# Changing a nanobody against a DUF306 protein

The target is a DUF306 domain-containing protein from Leadbetterella byssophila.

Target sequence: MRHLIFLFLGLFFFSCDEKSVTTFSELEGSWNFVGYESGYLDCPIDSVYLNITKGDKEYKVEGRAFVNLFHSTVDIGEGKSFKFGTIGSTKMAGPPELMECETAFFEQLKHISIYKLNGNRLHLTYEAKPEQSSIPPVLIFERK

Starting nanobody, numbered sequentially along the chain: EVQLVESGGGLVQAGGSLRLSCVASGIDISNRDLAWYRQPPGNERDWVATIYSGQLLYADSVKGRFTVSRDNAKNTLYLQMNSLEPEDTATYYCWDFYNQIWGQGTLVTVSS

Predicted complex (target, then binder):
Amino acid sequence: MRHLIFLFLGLFFFSCDEKSVTTFSELEGSWNFVGYESGYLDCPIDSVYLNITKGDKEYKVEGRAFVNLFHSTVDIGEGKSFKFGTIGSTKMAGPPELMECETAFFEQLKHISIYKLNGNRLHLTYEAKPEQSSIPPVLIFERK
Amino acid sequence: EVQLVESGGGLVQAGGSLRLSCVASGIDISNRDLAWYRQPPGNERDWVATIYSGQLLYADSVKGRFTVSRDNAKNTLYLQMNSLEPEDTATYYCWDFYNQIWGQGTLVTVSS
Repeated sequence: MRHLIFLFLGLFFFSCDEKSVTTFSELEGSWNFVGYESGYLDCPIDSVYLNITKGDKEYKVEGRAFVNLFHSTVDIGEGKSFKFGTIGSTKMAGPPELMECETAFFEQLKHISIYKLNGNRLHLTYEAKPEQSSIPPVLIFERK
Repeated sequence: EVQLVESGGGLVQAGGSLRLSCVASGIDISNRDLAWYRQPPGNERDWVATIYSGQLLYADSVKGRFTVSRDNAKNTLYLQMNSLEPEDTATYYCWDFYNQIWGQGTLVTVSS
């Protein structure tokens, strides 16, 4: 009985799957909020944005919600993890309708754990727990 | 270099009218989210009126009496105040949401 062991020295190139290498640099820049995927809340979104920049130790986010400017750190990792740190904001009171939108927006940011990037569109959401019946909202941003 | 300069305040009798102006420099106001706030003597600064994404929004206490508008050619935001009441006595401020800056304010005193 001859055991033929063929050493297959094939270079297996996955077709430039270097997108895993570029995921963080491709997240840098300015992103306009274009709404929630499923129509979570009807808000005037035209002025809502965030900017992602690489700092010395961490990624940083600065932006404008509806009334207030905000800032945070963001932990971006392999497996498309995306998690905001403590969110700081200015404390201006504004129109009640805009304040309701802003409160809901900040509440959703606190839960974000996952991103998906499709060209110029950034989707931020979180993983639904197996026992939950509700679908997590998906925040959609478009590159400026 | 961005500046907002309010003017048009003064002493007015109850039931009277005033128009406040906010002249902007260093920015083009034509597509800006802008607001009027007021600070009554000894009190916090309260929201009055806003132009936001083309919508006009008013605090309940001034709705129907105050009108916000802008003149893009003059780079000026206006607040038309009608049917003034003593409770409208305050220093009025212009606010730019983008730059997060205030003007110096203009004092409105409504006497009975």

All structures and binding outcomes here are computed predictions, and none comes from an experiment.

## Trial 1: D33M/Y52W/F97L

The binder's D33 (CDR1) hydrogen-bonds to target S47 and forms a salt bridge with target R64. Its Y52 (CDR2) lies against target P44, F66 and L98 and bonds to the F66 backbone, while its F97 (CDR3) meets target R64 and V67.

After D33M/Y52W/F97L, the binder is predicted to hold the target far more loosely than the starting design, which remains the incumbent, or best design so far. No reliable pose emerges. Methionine cannot form the salt bridge, but any of the changes could be responsible.

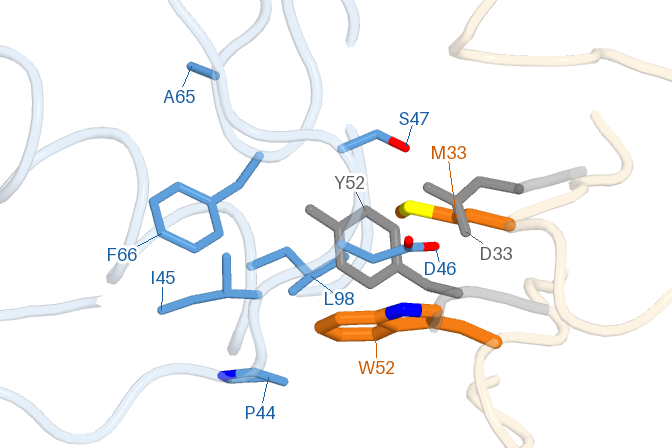
Y52W and D33M near target P44, S47, F66 and L98, with old side chains gray, new ones orange and target residues blue. These views use one predicted model apiece and draw its polar contacts as dashes; only those that persist from model to model count as bonds in the text.

## Trial 2: L57I/F97W

Binder L57 (CDR2) touches target P95 and L98, and binder F97 touches target R64 and V67. The pair greatly impairs predicted binding. The binder's placement is uncertain; altered branching or the larger ring may fit poorly.

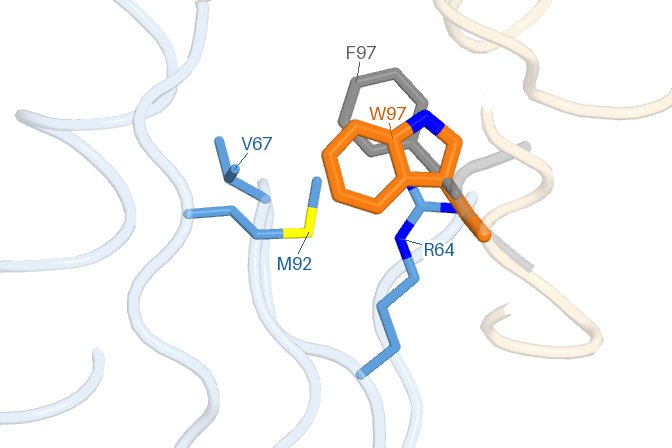
F97W near target R64, V67 and M92.

## Trial 3: Y52W/S53R/Y98F

Binder Y52 bonds to target F66, whereas S53 (CDR2) only grazes target D46 and S47, and Y98 (CDR3) grazes target R64. Swap in these changes and the model gives a far weaker binder. No dependable contacts are available to explain why.

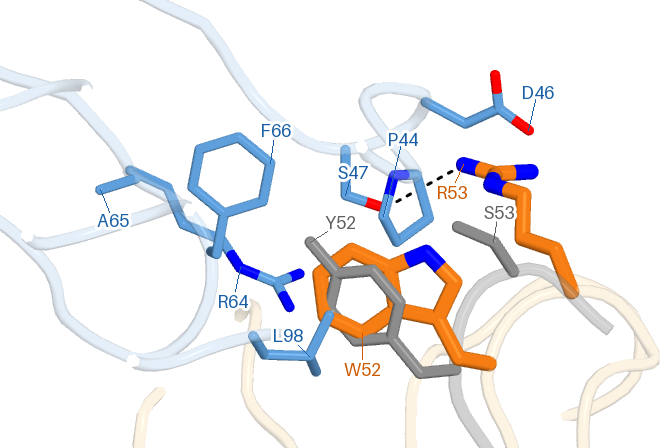
Y52W and S53R near target P44, D46, S47 and F66.

## Trial 4: I29L/Y52F/F97L

Binder I29 (CDR1) has no steady partner, while Y52 and F97 cover target F66 and V67. After these changes, the predicted hold is far looser than the incumbent's. The pose is unresolved, although losing a hydroxyl and an aromatic ring could plausibly matter.

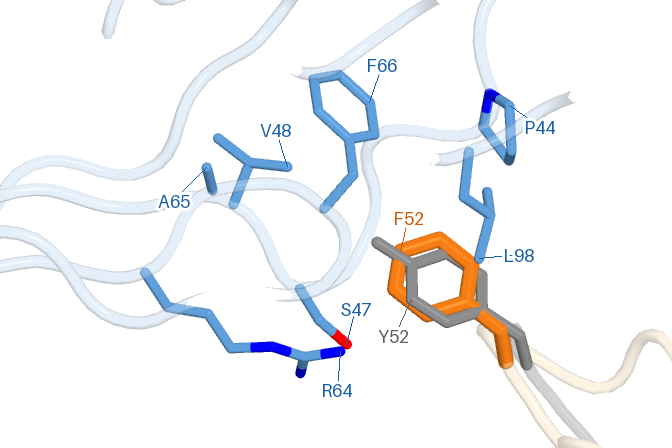
Y52F near target P44, F66 and L98.

## Trial 5: D33E/Y52R

Binder D33 pairs with target R64, and Y52 rests on target P44, F66 and L98. This combination sharply impairs computed binding. No clear pose results; a longer acid may misalign the bridge, or arginine may suit the nonpolar patch poorly.

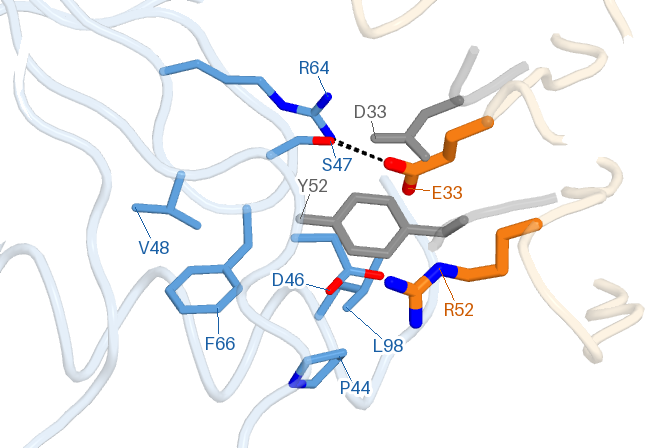
Y52R and D33E near target S47, R64 and F66.

## Trial 6: Y52H/S53R

Binder Y52 bonds to the target's F66 backbone, and neighboring S53 brushes target D46 and S47. With histidine and arginine swapped in, the nanobody is expected to bind far more weakly. It has no trustworthy placement, so the cause stays open. The starting design is still the incumbent.

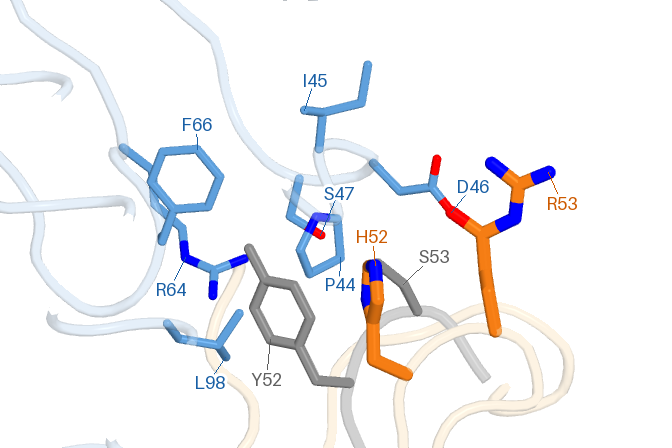
Y52H and S53R near target D46, S47 and F66.

## Trial 7: T50V/L57Y

In CDR2, binder T50 touches target P95, and L57 touches target P95 and L98. After T50V/L57Y, the binder is predicted to hold on more tightly, and it becomes the incumbent.

V50 keeps the proline contact, while Y57 spans target P95, E97 and L98. Elsewhere, binder W47 gains a hydrogen bond to the target's G94 backbone, and binder Y52 and Y98 reach target R64 and Y49, respectively. Tyrosine's broad ring probably covers this helical patch better, though neither change is tested alone.

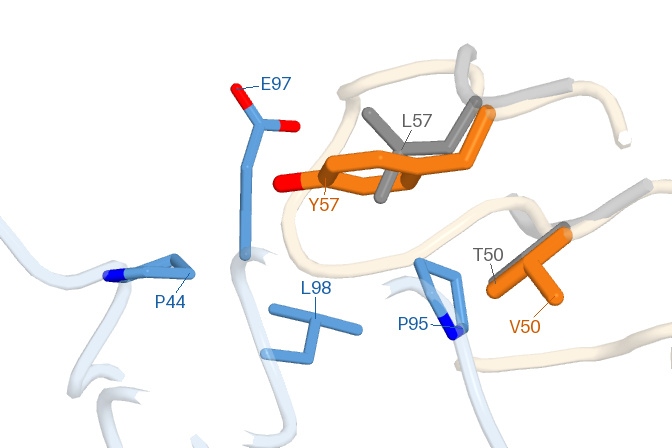
L57Y and T50V near target P95, E97 and L98.

## Trial 8: D33V/Y57W

Binder D33 bonds to target S47 and R64, and Y57 covers target P95, E97 and L98. These changes severely impair predicted binding.

W57 hydrogen-bonds to target E97, but V33 scarcely reaches the aspartate's partners, and binder Y52 shifts from target R64 and F66 toward D46. Losing the polar anchor probably outweighs anything tryptophan adds.

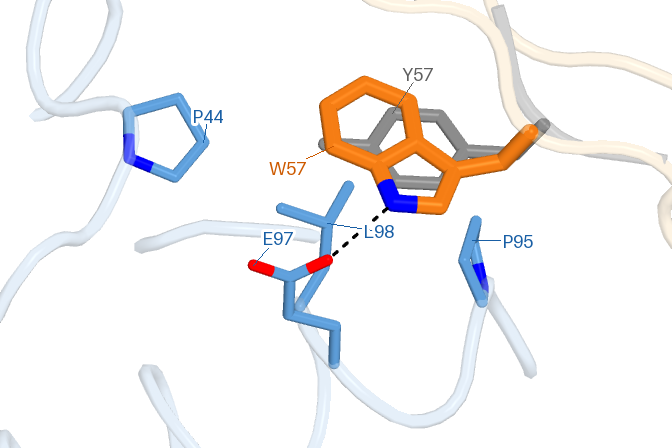
Y57W near target P44, P95, E97 and L98.

## Trial 9: Y52F/Y57L

In the incumbent, Y52 hydrogen-bonds to target R64 and the F66 backbone, while Y57 reaches target E97. Swap out both tyrosines and the result is a weaker predicted binder.

F52 keeps the packing without the hydrogen bonds, and L57 gives up target E97. Either loss could explain the decline.

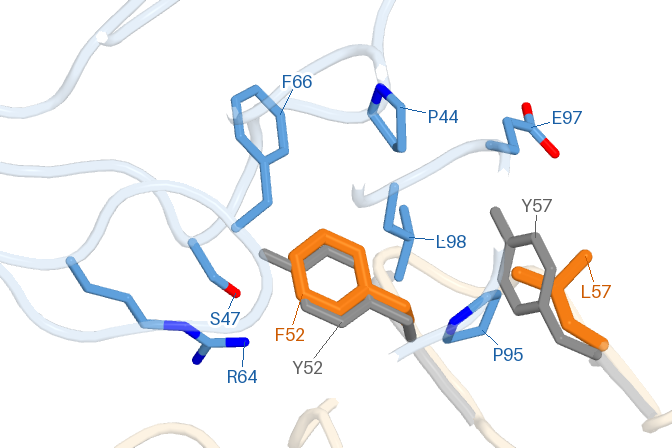
Y52F and Y57L near target R64, F66, P95 and E97.

## Trial 10: D33R/Y52R

Binder D33 and Y52 both engage target R64. After both become arginine, the modelled grip is far looser.

R52 forms a salt bridge with target D46, but R33 puts a positive charge beside target R64, and binder F97 and Y98 lose packing. Replacing attraction with repulsion is a likely cause.

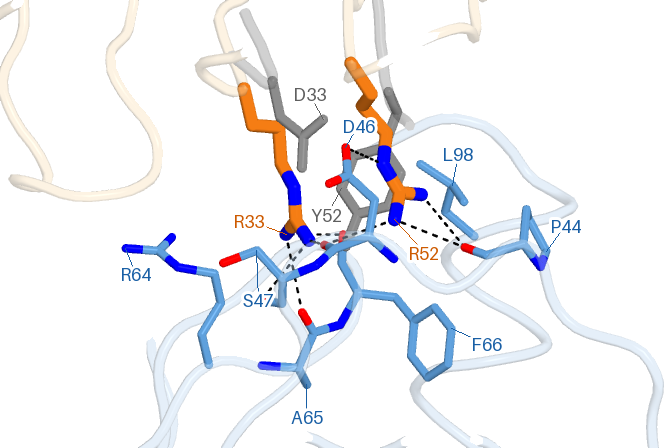
Y52R and D33R near target D46, R64 and F66.

## Trial 11: Y52K/W95D

Binder Y52 sits among target P44, R64, F66 and L98, and W95 (CDR3) rests on target M92. The pair impairs computed binding.

K52 retains much of the packing but brings a like charge near target R64, while D95 hardly reaches target M92. Repulsion and lost hydrophobic cover may both contribute.

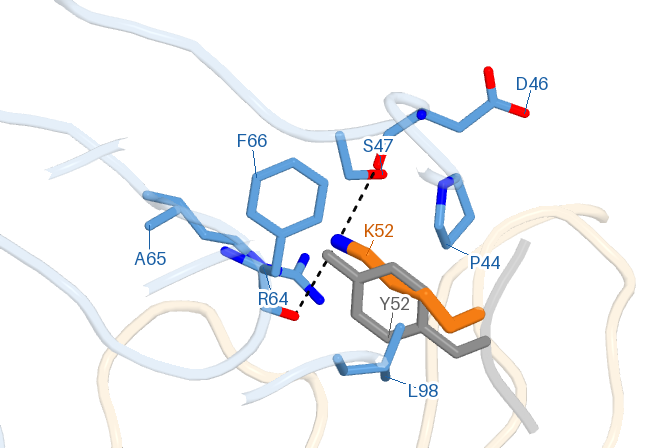
Y52K near target P44, R64, F66 and L98.

## Trial 12: S53Q/Y98F

Binder S53 skims target P44, D46 and S47, and Y98 leans on target Y49. Swap in S53Q/Y98F and the design is predicted to bind much like the incumbent, which is retained.

Q53 hydrogen-bonds to target S47 and the P44 backbone, but F98 loses target Y49, and binder Y52 loses packing against target R64. The gains and losses may cancel.

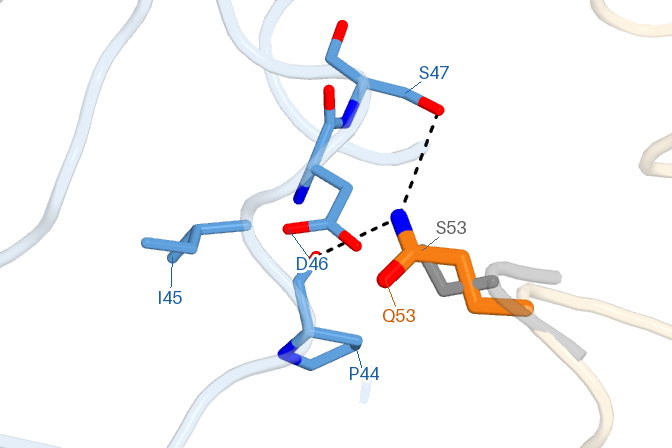
S53Q near target P44, D46 and S47.

## Trial 13: D33G/Y57K

Binder D33 holds target S47 and R64, while Y57 lies across target P95, E97 and L98. After D33G/Y57K, the expected hold is far looser.

K57 forms a salt bridge with target E97 but leaves L98, and G33 loses both partners. As with valine and arginine at position 33, losing the bridge to target R64 is a plausible cost.

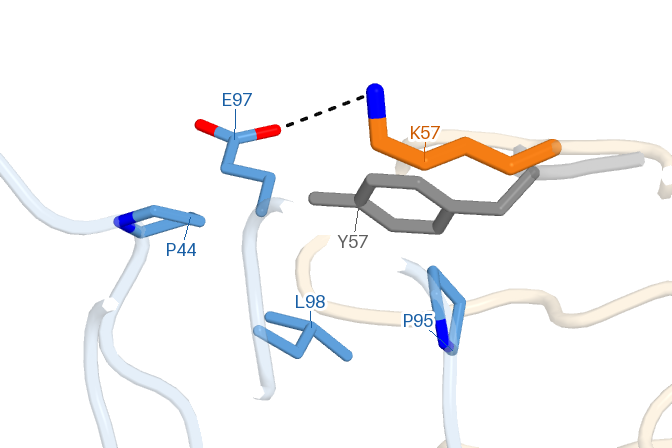
Y57K near target P95, E97 and L98.

## Trial 14: V50T/Q55R/F97M

Binder V50 touches target P95, Q55 (CDR2) grazes target P44, and F97 meets target R64 and V67. This set improves predicted binding and is carried forward.

T50 and M97 keep their predecessors' partners, while R55 lies against target P44 and forms a salt bridge with target D46. Binder Y52 moves its hydrogen bond from the target's F66 backbone to that of P44, and binder S53 bonds to target S47. Fuller engagement of this loop may explain the gain, but no single change can be credited.

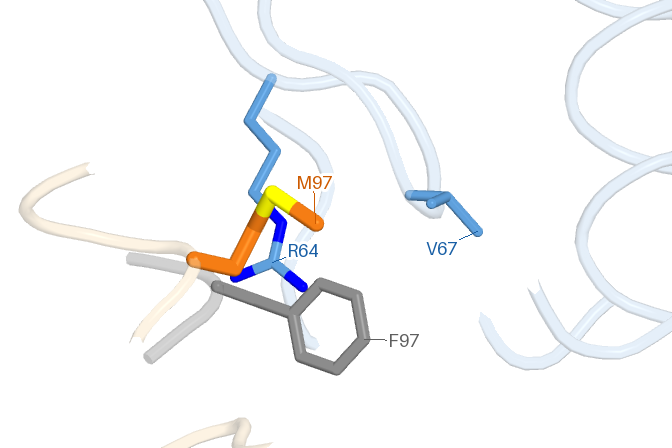
F97M near target R64 and V67.

## Trial 15: Y98D/Q100A

In CDR3, binder Y98 now only brushes target Y49, and Q100 rests on target L69. Swap in Y98D/Q100A and the nanobody ends up a stronger predicted binder, becoming the incumbent.

D98 hydrogen-bonds to target Y49 and forms a salt bridge with target R64. A100 largely releases target L69, while binder W47 adds contact with target A93. A second acid beside the target's arginine probably helps, although alanine's share is unknown.

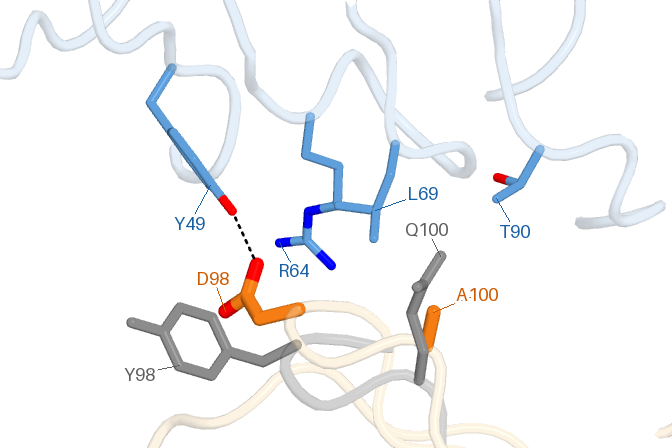
Y98D and Q100A near target Y49, R64 and L69.

## Trial 16: S53Y/Y57K

Binder S53 touches target D46 and bonds to target S47; Y57 covers target P95, E97 and L98 and now bonds to E97. After S53Y/Y57K, the predicted hold is looser, so the incumbent stands.

Y53 keeps target D46 but loses the hydrogen bond. K57 again pairs with target E97 and leaves L98, suggesting that the salt bridge does not repay the combined losses.

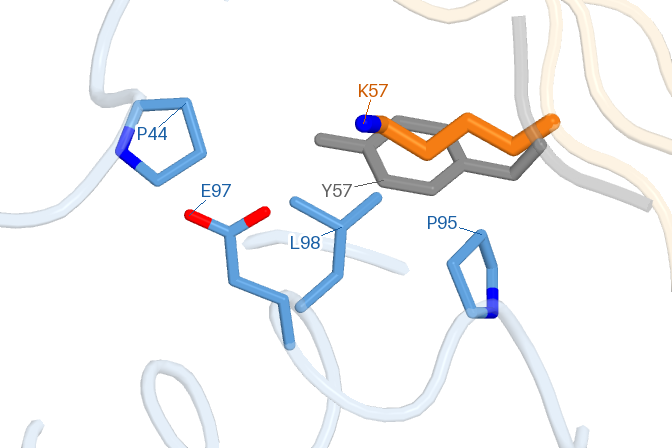
Y57K near target P95, E97 and L98.

## The final design: Q55R/L57Y/F97M/Y98D/Q100A

The best design comes from trial 15. It has a confidently modelled interface and is predicted to bind far better than the start.

Final sequence: EVQLVESGGGLVQAGGSLRLSCVASGIDISNRDLAWYRQPPGNERDWVATIYSGRLYYADSVKGRFTVSRDNAKNTLYLQMNSLEPEDTATYYCWDMDNAIWGQGTLVTVSS

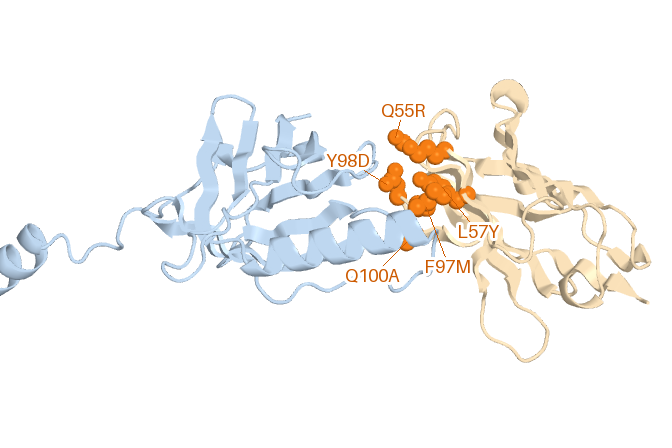
The final complex, with the target pale blue, the binder pale orange and side chains that differ from the start as orange spheres.

## What this target wants from a binder

The predictions favor short acids at binder positions 33 and 98, both pairing with target R64 while bonding to target S47 and Y49, respectively. They also favor tyrosines, which combine packing with hydrogen bonding: binder Y52 against target P44, F66 and L98, and binder Y57 against target P95, E97 and L98.

The binder's aromatic Y37, W95 and W102 surround target M92, and its W47 covers target A93 through P96; of these, only W95 is varied. Binder R55 and M97 suit target P44 and R64/V67, respectively, although the R55 salt bridge is absent from the final model. Binder position 50 accepts threonine or valine.

The predictions argue against removing binder D33, placing positive charge near target R64, or replacing the binder's rings at 52, 57 and 95. Because every trial combines changes, these preferences remain inferences.